# Side-chain replacements in a minibinder for a Brevibacterium WXG100 protein

A largely helical protein surface poses a problem of mixed chemistry: a binder must cover aliphatic and aromatic side chains while accommodating the charged and polar groups among them. Here the target is a WXG100 family type VII secretion target from Brevibacterium, possibly a single domain of it, and the binder has 91 residues. All structures and binding effects described here come from computation, not experiment.

Target sequence: MDTSFEIAIKEWMHIADTLRTHGHQTSNLQGVAWHSISADAFKRDVEARATDFHTAASLAERVSHALAVHGQAVEAVSKVVLGR

Starting binder: SFFSDLLRQAAKGGSPGIAAAILAFVKSRIQSADDDDDDDDDDDDLEELIEVIREAFADNPELSELLIKSVKQIFIAFKALKRLLKPAAEQ

Backbone model:
């Protein structure tokens, strides 16, 4: 019974969603940017930064899943040790 | 430092306490992305968090590595965005 793991699992999924939102908002900077050729380097850099957030979101989601597995393993060991 | 003391206090709660402390660190990095504070102190805090993660999740190396990668990527993402938006401030 470890509510800290349950809270962490949920909060890491929320972090993943927040990072995805930041990635979309970063991509939107391209949509308000100039449509000139001189702005192409800026748009590519903005796209790279949006990709960084999506990578972070994918990793955060993987953390949430791994925490769930880890918490189940810790609980199973506790049951054996405590004679349950 | 204050942050390192907070992490050590959370570590007394074991893996669940460290998971909560990692969340607090991540949230503070998201919130402080616009801050002009000393970036070198942020790097030291990140390295300290990494050491704590390795210690707290030593029994699950895959989770430990994944947590470290995730925290680093979040830090990198916000730091790189800050540079994109404030190039003149880094003279």
């Amino acid at each position: 019974m470890d509510t800290s793991f349950e809270i962490a699992i949920k909060e890491w999924m929320h972090i993943a969603d927040t990072l995805r939102t930041h990635g979309h908002q970063t991509s939107n900077l391209q949509g308000v940017a100039w449509h000139s050729i001189s702005a192409d380097a800026f748009k590519r850099d903005v796209e790279a930064r949006a990709t960084d957030f999506h990578t972070a979101a994918s990793l955060a989601e993987r953390v949430s899943h791994a925490l769930a597995v880890h918490g189940q393993a810790v609980e199973a060991v506790s049951k054996v040790v405590l004679g349950r | 430092s204050f942050f390192s003391d907070l992490l050590r206090q959370a570590a007394k709660g074991g893996s669940p306490g460290i998971a909560a402390a990692i969340l607090a660190f991540v949230k503070s990095r998201i919130q402080s992305a616009d801050d002009d504070d000393d970036d070198d102190d942020d790097d030291d805090d990140l390295e300290e968090l990494i050491e704590v993660i390795r210690e707290a999740f030593a029994d699950n190396p895959e989770l430990s590595e994944l947590l470290i990668k995730s925290v680093k990527q979040i830090f990198i993402a916000f730091k790189a965005l800050k540079r994109l938006l404030k190039p003149a401030a880094e003279q």

Each variant is built on and compared with the current lead, initially the starting binder. Replacements are always in the binder.

## Helices 2 and 4 along the target face

Variant 1 combines P16K in helix 2, where proline rests against target D2, S4 and F5, with A80G in helix 4, where alanine meets target R49. Predicted affinity rises sharply, and this becomes the current lead. K16 stays against target S4 and F5, G80 only grazes the arginine, and binder F57 reaches target F5. Removing a helical proline or making room for the arginine could each help.

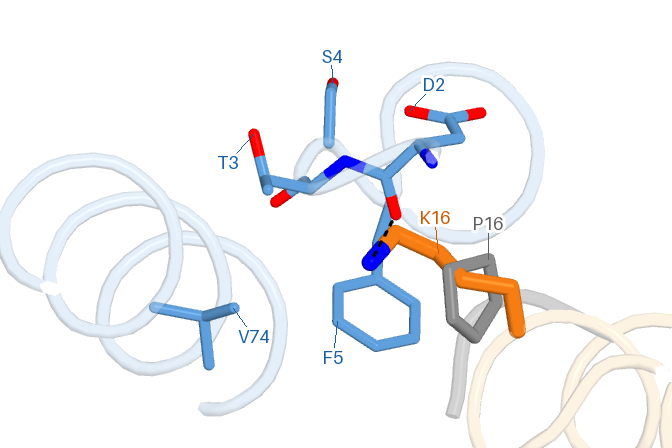
P16K beside target D2, S4 and F5, with the old side chain gray, the new one orange and target residues blue. Throughout, dashed lines are the polar contacts of just the one model drawn; the text follows the consensus of the predictions, so the two can differ.

Variant 2 pairs L23Y, at a leucine contacting target A8, E11 and W12, with E51D, away from the interface in helix 3. It scores below the current lead. The tyrosine turns to target H14 and I15, hydrogen-bonding to the histidine, and binder K27 loses its salt bridge to target E11. The ring may be too large for the leucine's place.

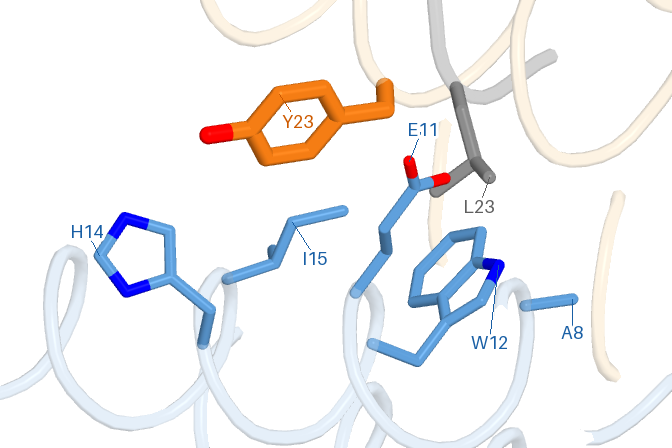
L23Y with target A8, E11, W12, H14 and I15.

Variant 3 carries L67R and Q73L in helix 4. The leucine lies on target W12 and V63; the glutamine hydrogen-bonds to the backbone of target D52 and touches T55, A56 and L59. Predicted binding is greatly reduced. No reliable pose emerges, so burial of a charge and loss of the hydrogen bond remain conjectures.

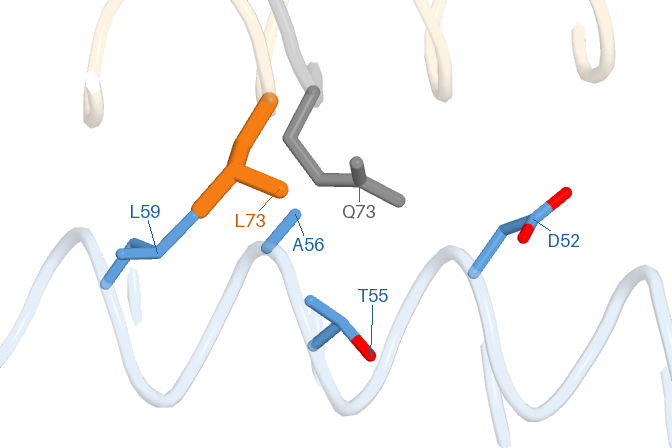
Q73L near target D52, T55, A56 and L59, with the variant laid onto the earlier design's pose.

In variant 4, V26L replaces a valine touching target W12 and I15, and S70L a serine touching target W12 and L59. It ranks far worse. L26 keeps only the tryptophan, while L70 extends to target A56, A60 and V63. Binder I74 comes off target W12, suggesting that the added bulk displaces neighbouring side chains.

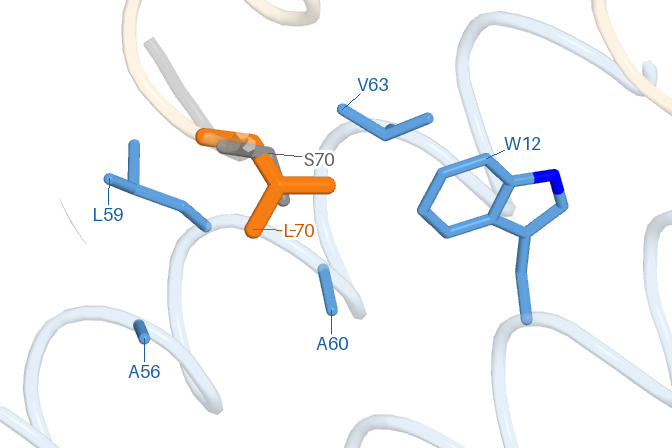
S70L among target W12, A56, L59, A60 and V63.

Variant 5 introduces S15A, where serine brushes target F5; I22V, where isoleucine rests on target W12; and A88I, where alanine has no regular partner. Predicted affinity is higher, and all three are carried forward. A15 and V22 make only light contact, but I88 reaches target W34, I37 and F42, and binder K16 pairs with target D2. The extended hydrophobic coverage is a plausible cause, though it is not isolated.

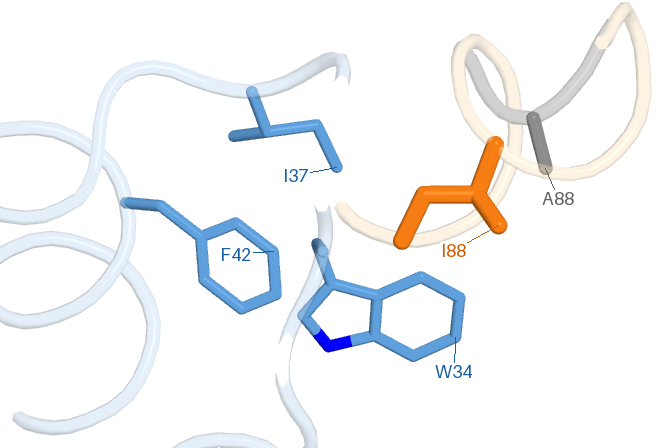
A88I with target W34, I37 and F42.

## The region around target W12

Variant 6 combines L7I, outside the interface in helix 1, with K27R and S70A. The lysine forms a salt bridge with target E11; the serine touches target W12 and L59 and hydrogen-bonds to the latter's backbone. Predicted affinity falls. R27 finds no lasting partner despite its charge, and A70 retains only target L59. The lost polar interactions may be responsible.

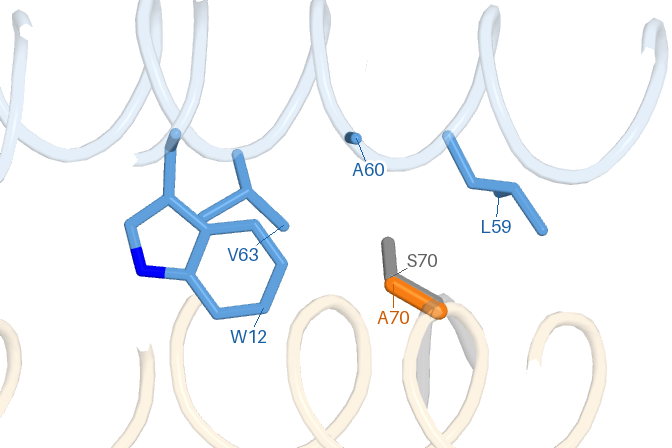
S70A with target W12, L59, A60 and V63.

Variant 7 repeats S70A alongside L67T, at the leucine on target W12 and V63, and A33E, at a loop position with no regular contact. Predicted binding is essentially unchanged, and the current lead stays. T67 keeps the tryptophan, A70 again touches only target L59, and E33 hydrogen-bonds to target H22. Either that bond offsets the losses or the smaller residues cost little, which would point toward K27R in variant 6.

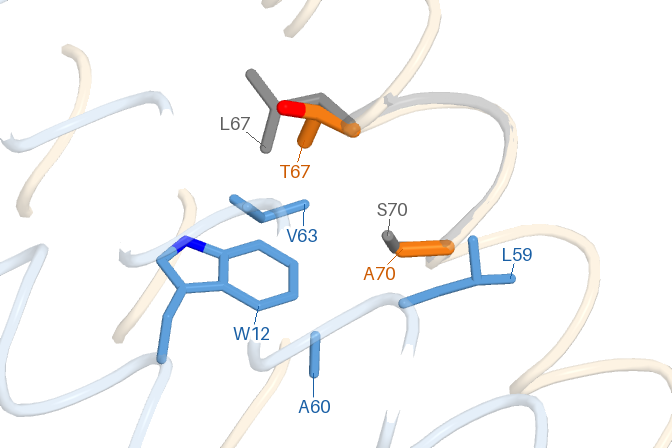
S70A and L67T beside target W12, L59, A60 and V63.

## The middle of helix 4 and the flanking sites

Variant 8 makes V71H, where valine grazes target W12, and F78Y, where phenylalanine lies against target L19, H22 and F53. It scores far below the current lead. H71 presses on the tryptophan, and Y78 keeps the old contacts while hydrogen-bonding to target H22. Binder S70 loses its bond to the target backbone. Burying polar groups in nonpolar surroundings may cost more than the new bond returns.

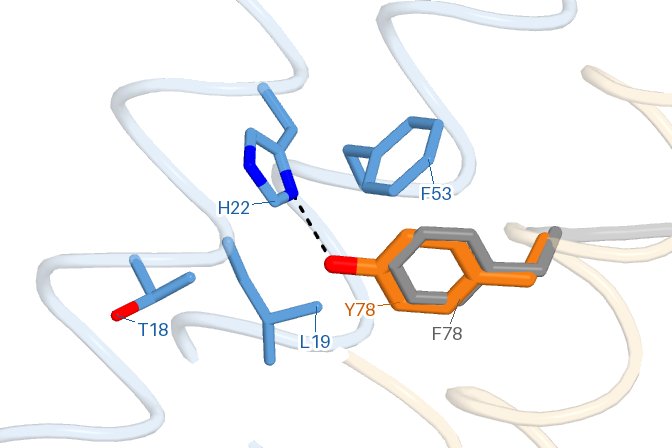
F78Y among target T18, L19, H22 and F53.

Variant 9 tests A15S, at the edge of target F5, with D43E and E55S, both off the interface in helix 3. It ranks about level with the current lead and is not adopted. The replaced positions touch the target as little as before. Binder K16 loses its salt bridge to target D2, which suggests that this pairing is dispensable.

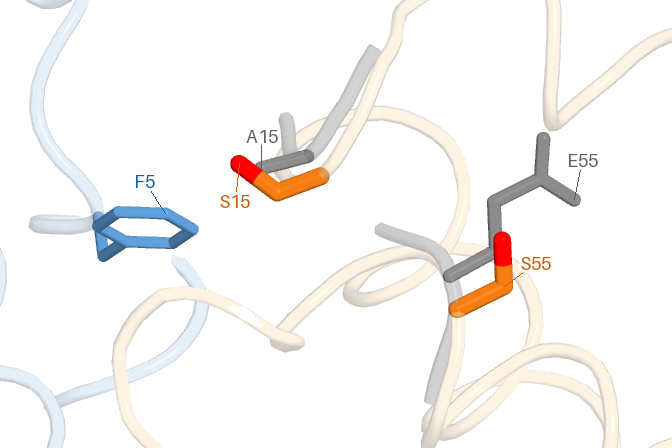
A15S and E55S, with target F5.

In variant 10, K16P and G80A restore the starting residues where lysine contacts target D2 and S4 and glycine skims target R49. Predicted affinity is much lower. P16 sits on target S4 and F5, A80 meets the arginine again, and binder A19, L23 and I74 each lose contact with a target residue. This mirrors variant 1 and again leaves the two positions unseparated.

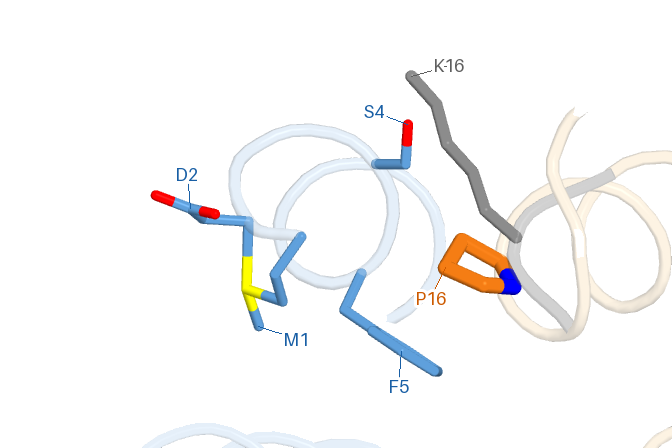
K16P near target M1, D2, S4 and F5.

Variant 11 comprises V22A, at the margin of target W12; F78L, at the ring on target L19, H22 and F53; and L84H, at a leucine against target F42, D45, V46 and R49. Predicted binding is strongly reduced. A22 remains marginal, L78 reaches only target F53, and H84 keeps only the charged partners. Lost hydrophobic packing along helix 4 is the likely explanation.

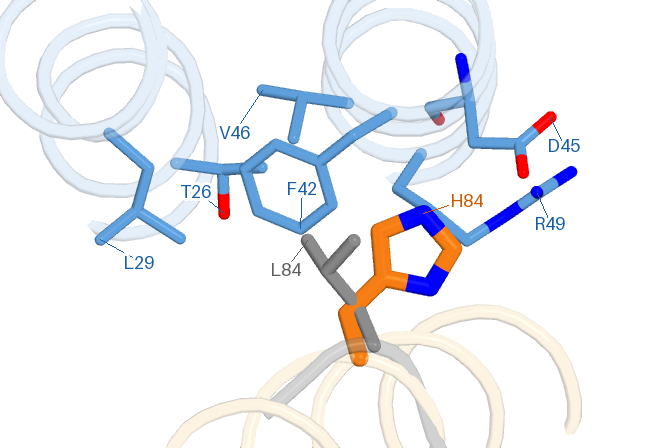
L84H with target T26, L29, F42, D45, V46 and R49.

Variant 12 joins F57W in helix 3, where phenylalanine touches target F5 and H70, to L85A, where leucine brushes target L29. It ranks much worse. Neither new residue holds a contact, perhaps because the indole is too large for its place and the alanine too short.

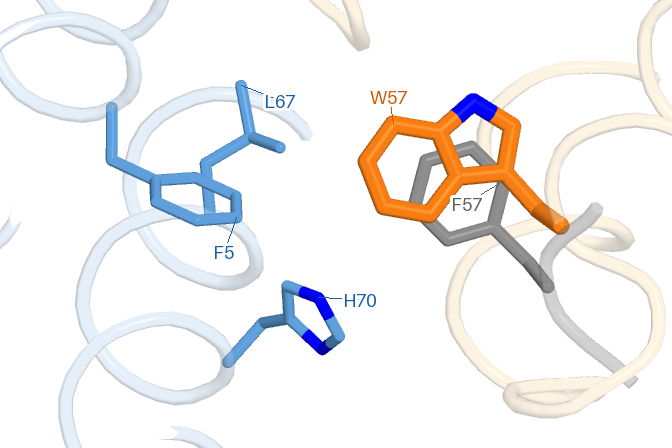
F57W with target F5, L67 and H70.

Variant 13 carries F78I, G80Y and L81Q. Phenylalanine spans target L19, H22 and F53, glycine skims target R49, and leucine rests on target F53. Predicted affinity is lower. Y80 lies against the arginine, and Q81 adds a hydrogen bond to target T26, but I78 retains only target F53. As with leucine, an aliphatic side chain seems unable to cover the ring's area.

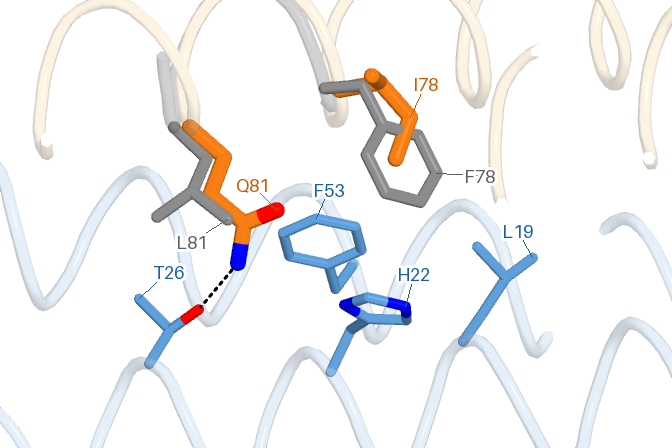
L81Q and F78I with target L19, H22, T26 and F53.

## The C-terminal part of helix 4

Variant 14 pairs I76F, where isoleucine grazes target D52, with P87E, where proline has no regular partner. It scores above the current lead and takes its place. The new residues' contacts do not explain this: F76 has no lasting partner, and E87 sits near the like-charged target D45. Removing proline may regularize the helix, consistent with binder I88 now reaching target L29.

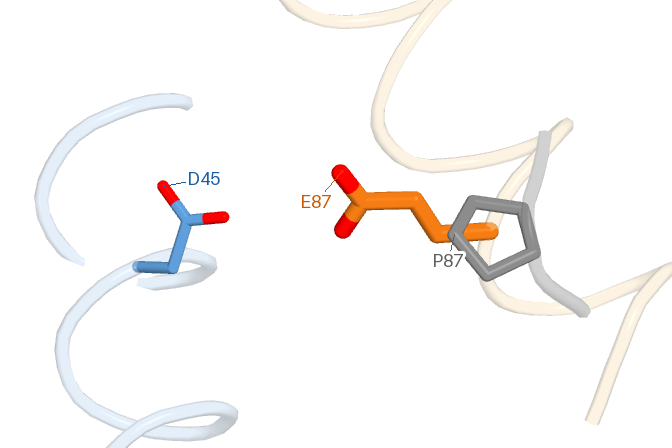
P87E near target D45.

Variant 15 makes R83M and L84P. The arginine forms a salt bridge with target D45 while lying near target R49, and the leucine contacts target F42, V46 and R49. Predicted affinity falls steeply. Both positions disengage, so the variant gives up a charge pair and hydrophobic packing, and the proline probably distorts the helix too.

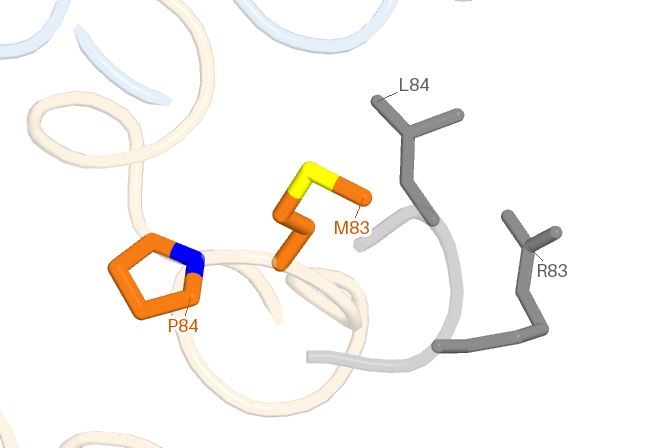
L84P and R83M, with the old binder laid onto the new pose and no target residue close enough to draw.

## The sites near target E11, L59 and V63

Variant 16 replaces two lysines: K27N at the salt bridge to target E11, and K69E beside target L59. Predicted binding is reduced. E69 keeps its contact, whereas N27 has none, and binder A15, K16 and A19 all leave target F5. Loss of the salt bridge may let helix 2 shift.

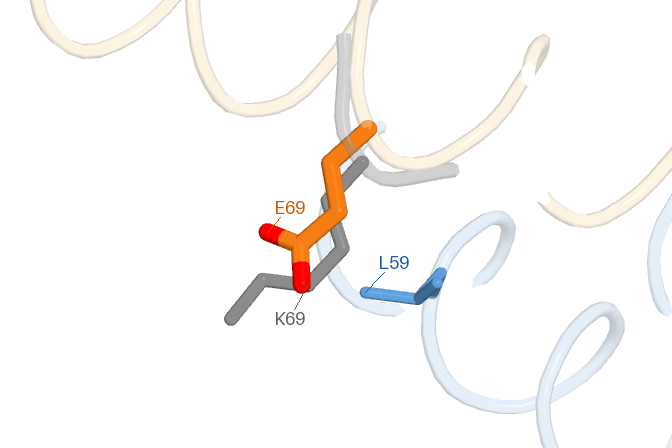
K69E beside target L59.

Variant 17 combines L66H, at a leucine on target R62 and V63, with L85Y, at a leucine on target L29. It ranks worse than the current lead. Both rings keep those partners, although binder F57 leaves target H70 and binder I30 leaves target T18. Flat, more polar side chains may fit less well here.

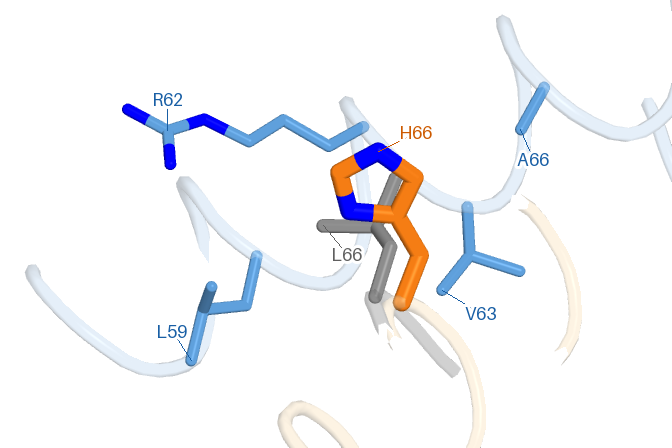
L66H with target L59, R62, V63 and A66.

Variant 18 applies K27D to the lysine paired with target E11 and L66V to the leucine on target R62 and V63. Predicted affinity is far lower. V66 keeps both partners, but D27 has none, and binder K16 and A19 leave target F5. Aspartate probably repels the glutamate, and valine is less suited to a helix than leucine.

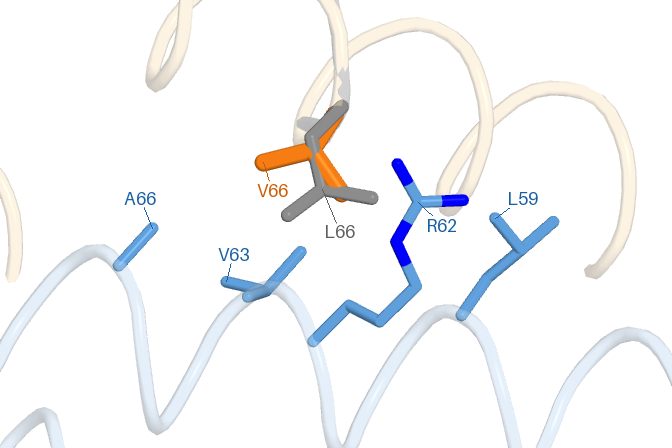
L66V with target L59, R62, V63 and A66.

## The whole interface

The best design is variant 14, carrying S15A, P16K, I22V, I76F, A80G, P87E and A88I. It ranks far better than the starting binder, and its interface is predicted with confidence.

Final binder: SFFSDLLRQAAKGGAKGIAAAVLAFVKSRIQSADDDDDDDDDDDDLEELIEVIREAFADNPELSELLIKSVKQIFFAFKGLKRLLKEIAEQ

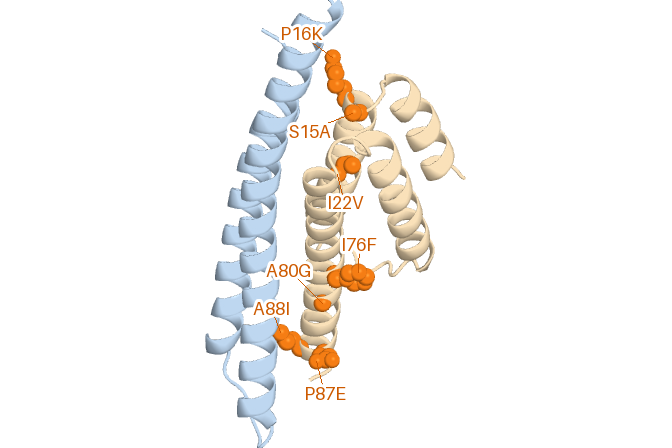
The final complex, with the target pale blue, the binder pale orange and side chains that differ from the start as orange spheres.

Because replacements come in groups, preferences at single positions are inferences. The predictions favor a long hydrophobic face on helix 4: binder L66 and L67 at target V63, F78 across target L19, H22 and F53, L84 on target F42 and V46, and I88 toward target L29 and F42. Binder L23 beside target W12 and F57 beside target F5 and H70 complete the packing.

The favored designs also keep binder K27 paired with target E11, R83 paired with target D45, and Q73 bonded to the backbone of target D52. They have a small residue at binder position 70, and lysine at 16 together with glycine at 80. The predictions disfavor proline in the contacting helices, extra bulk at binder positions 23, 57 and 70, and trading hydrophobic packing for polar groups, even where a new hydrogen bond forms.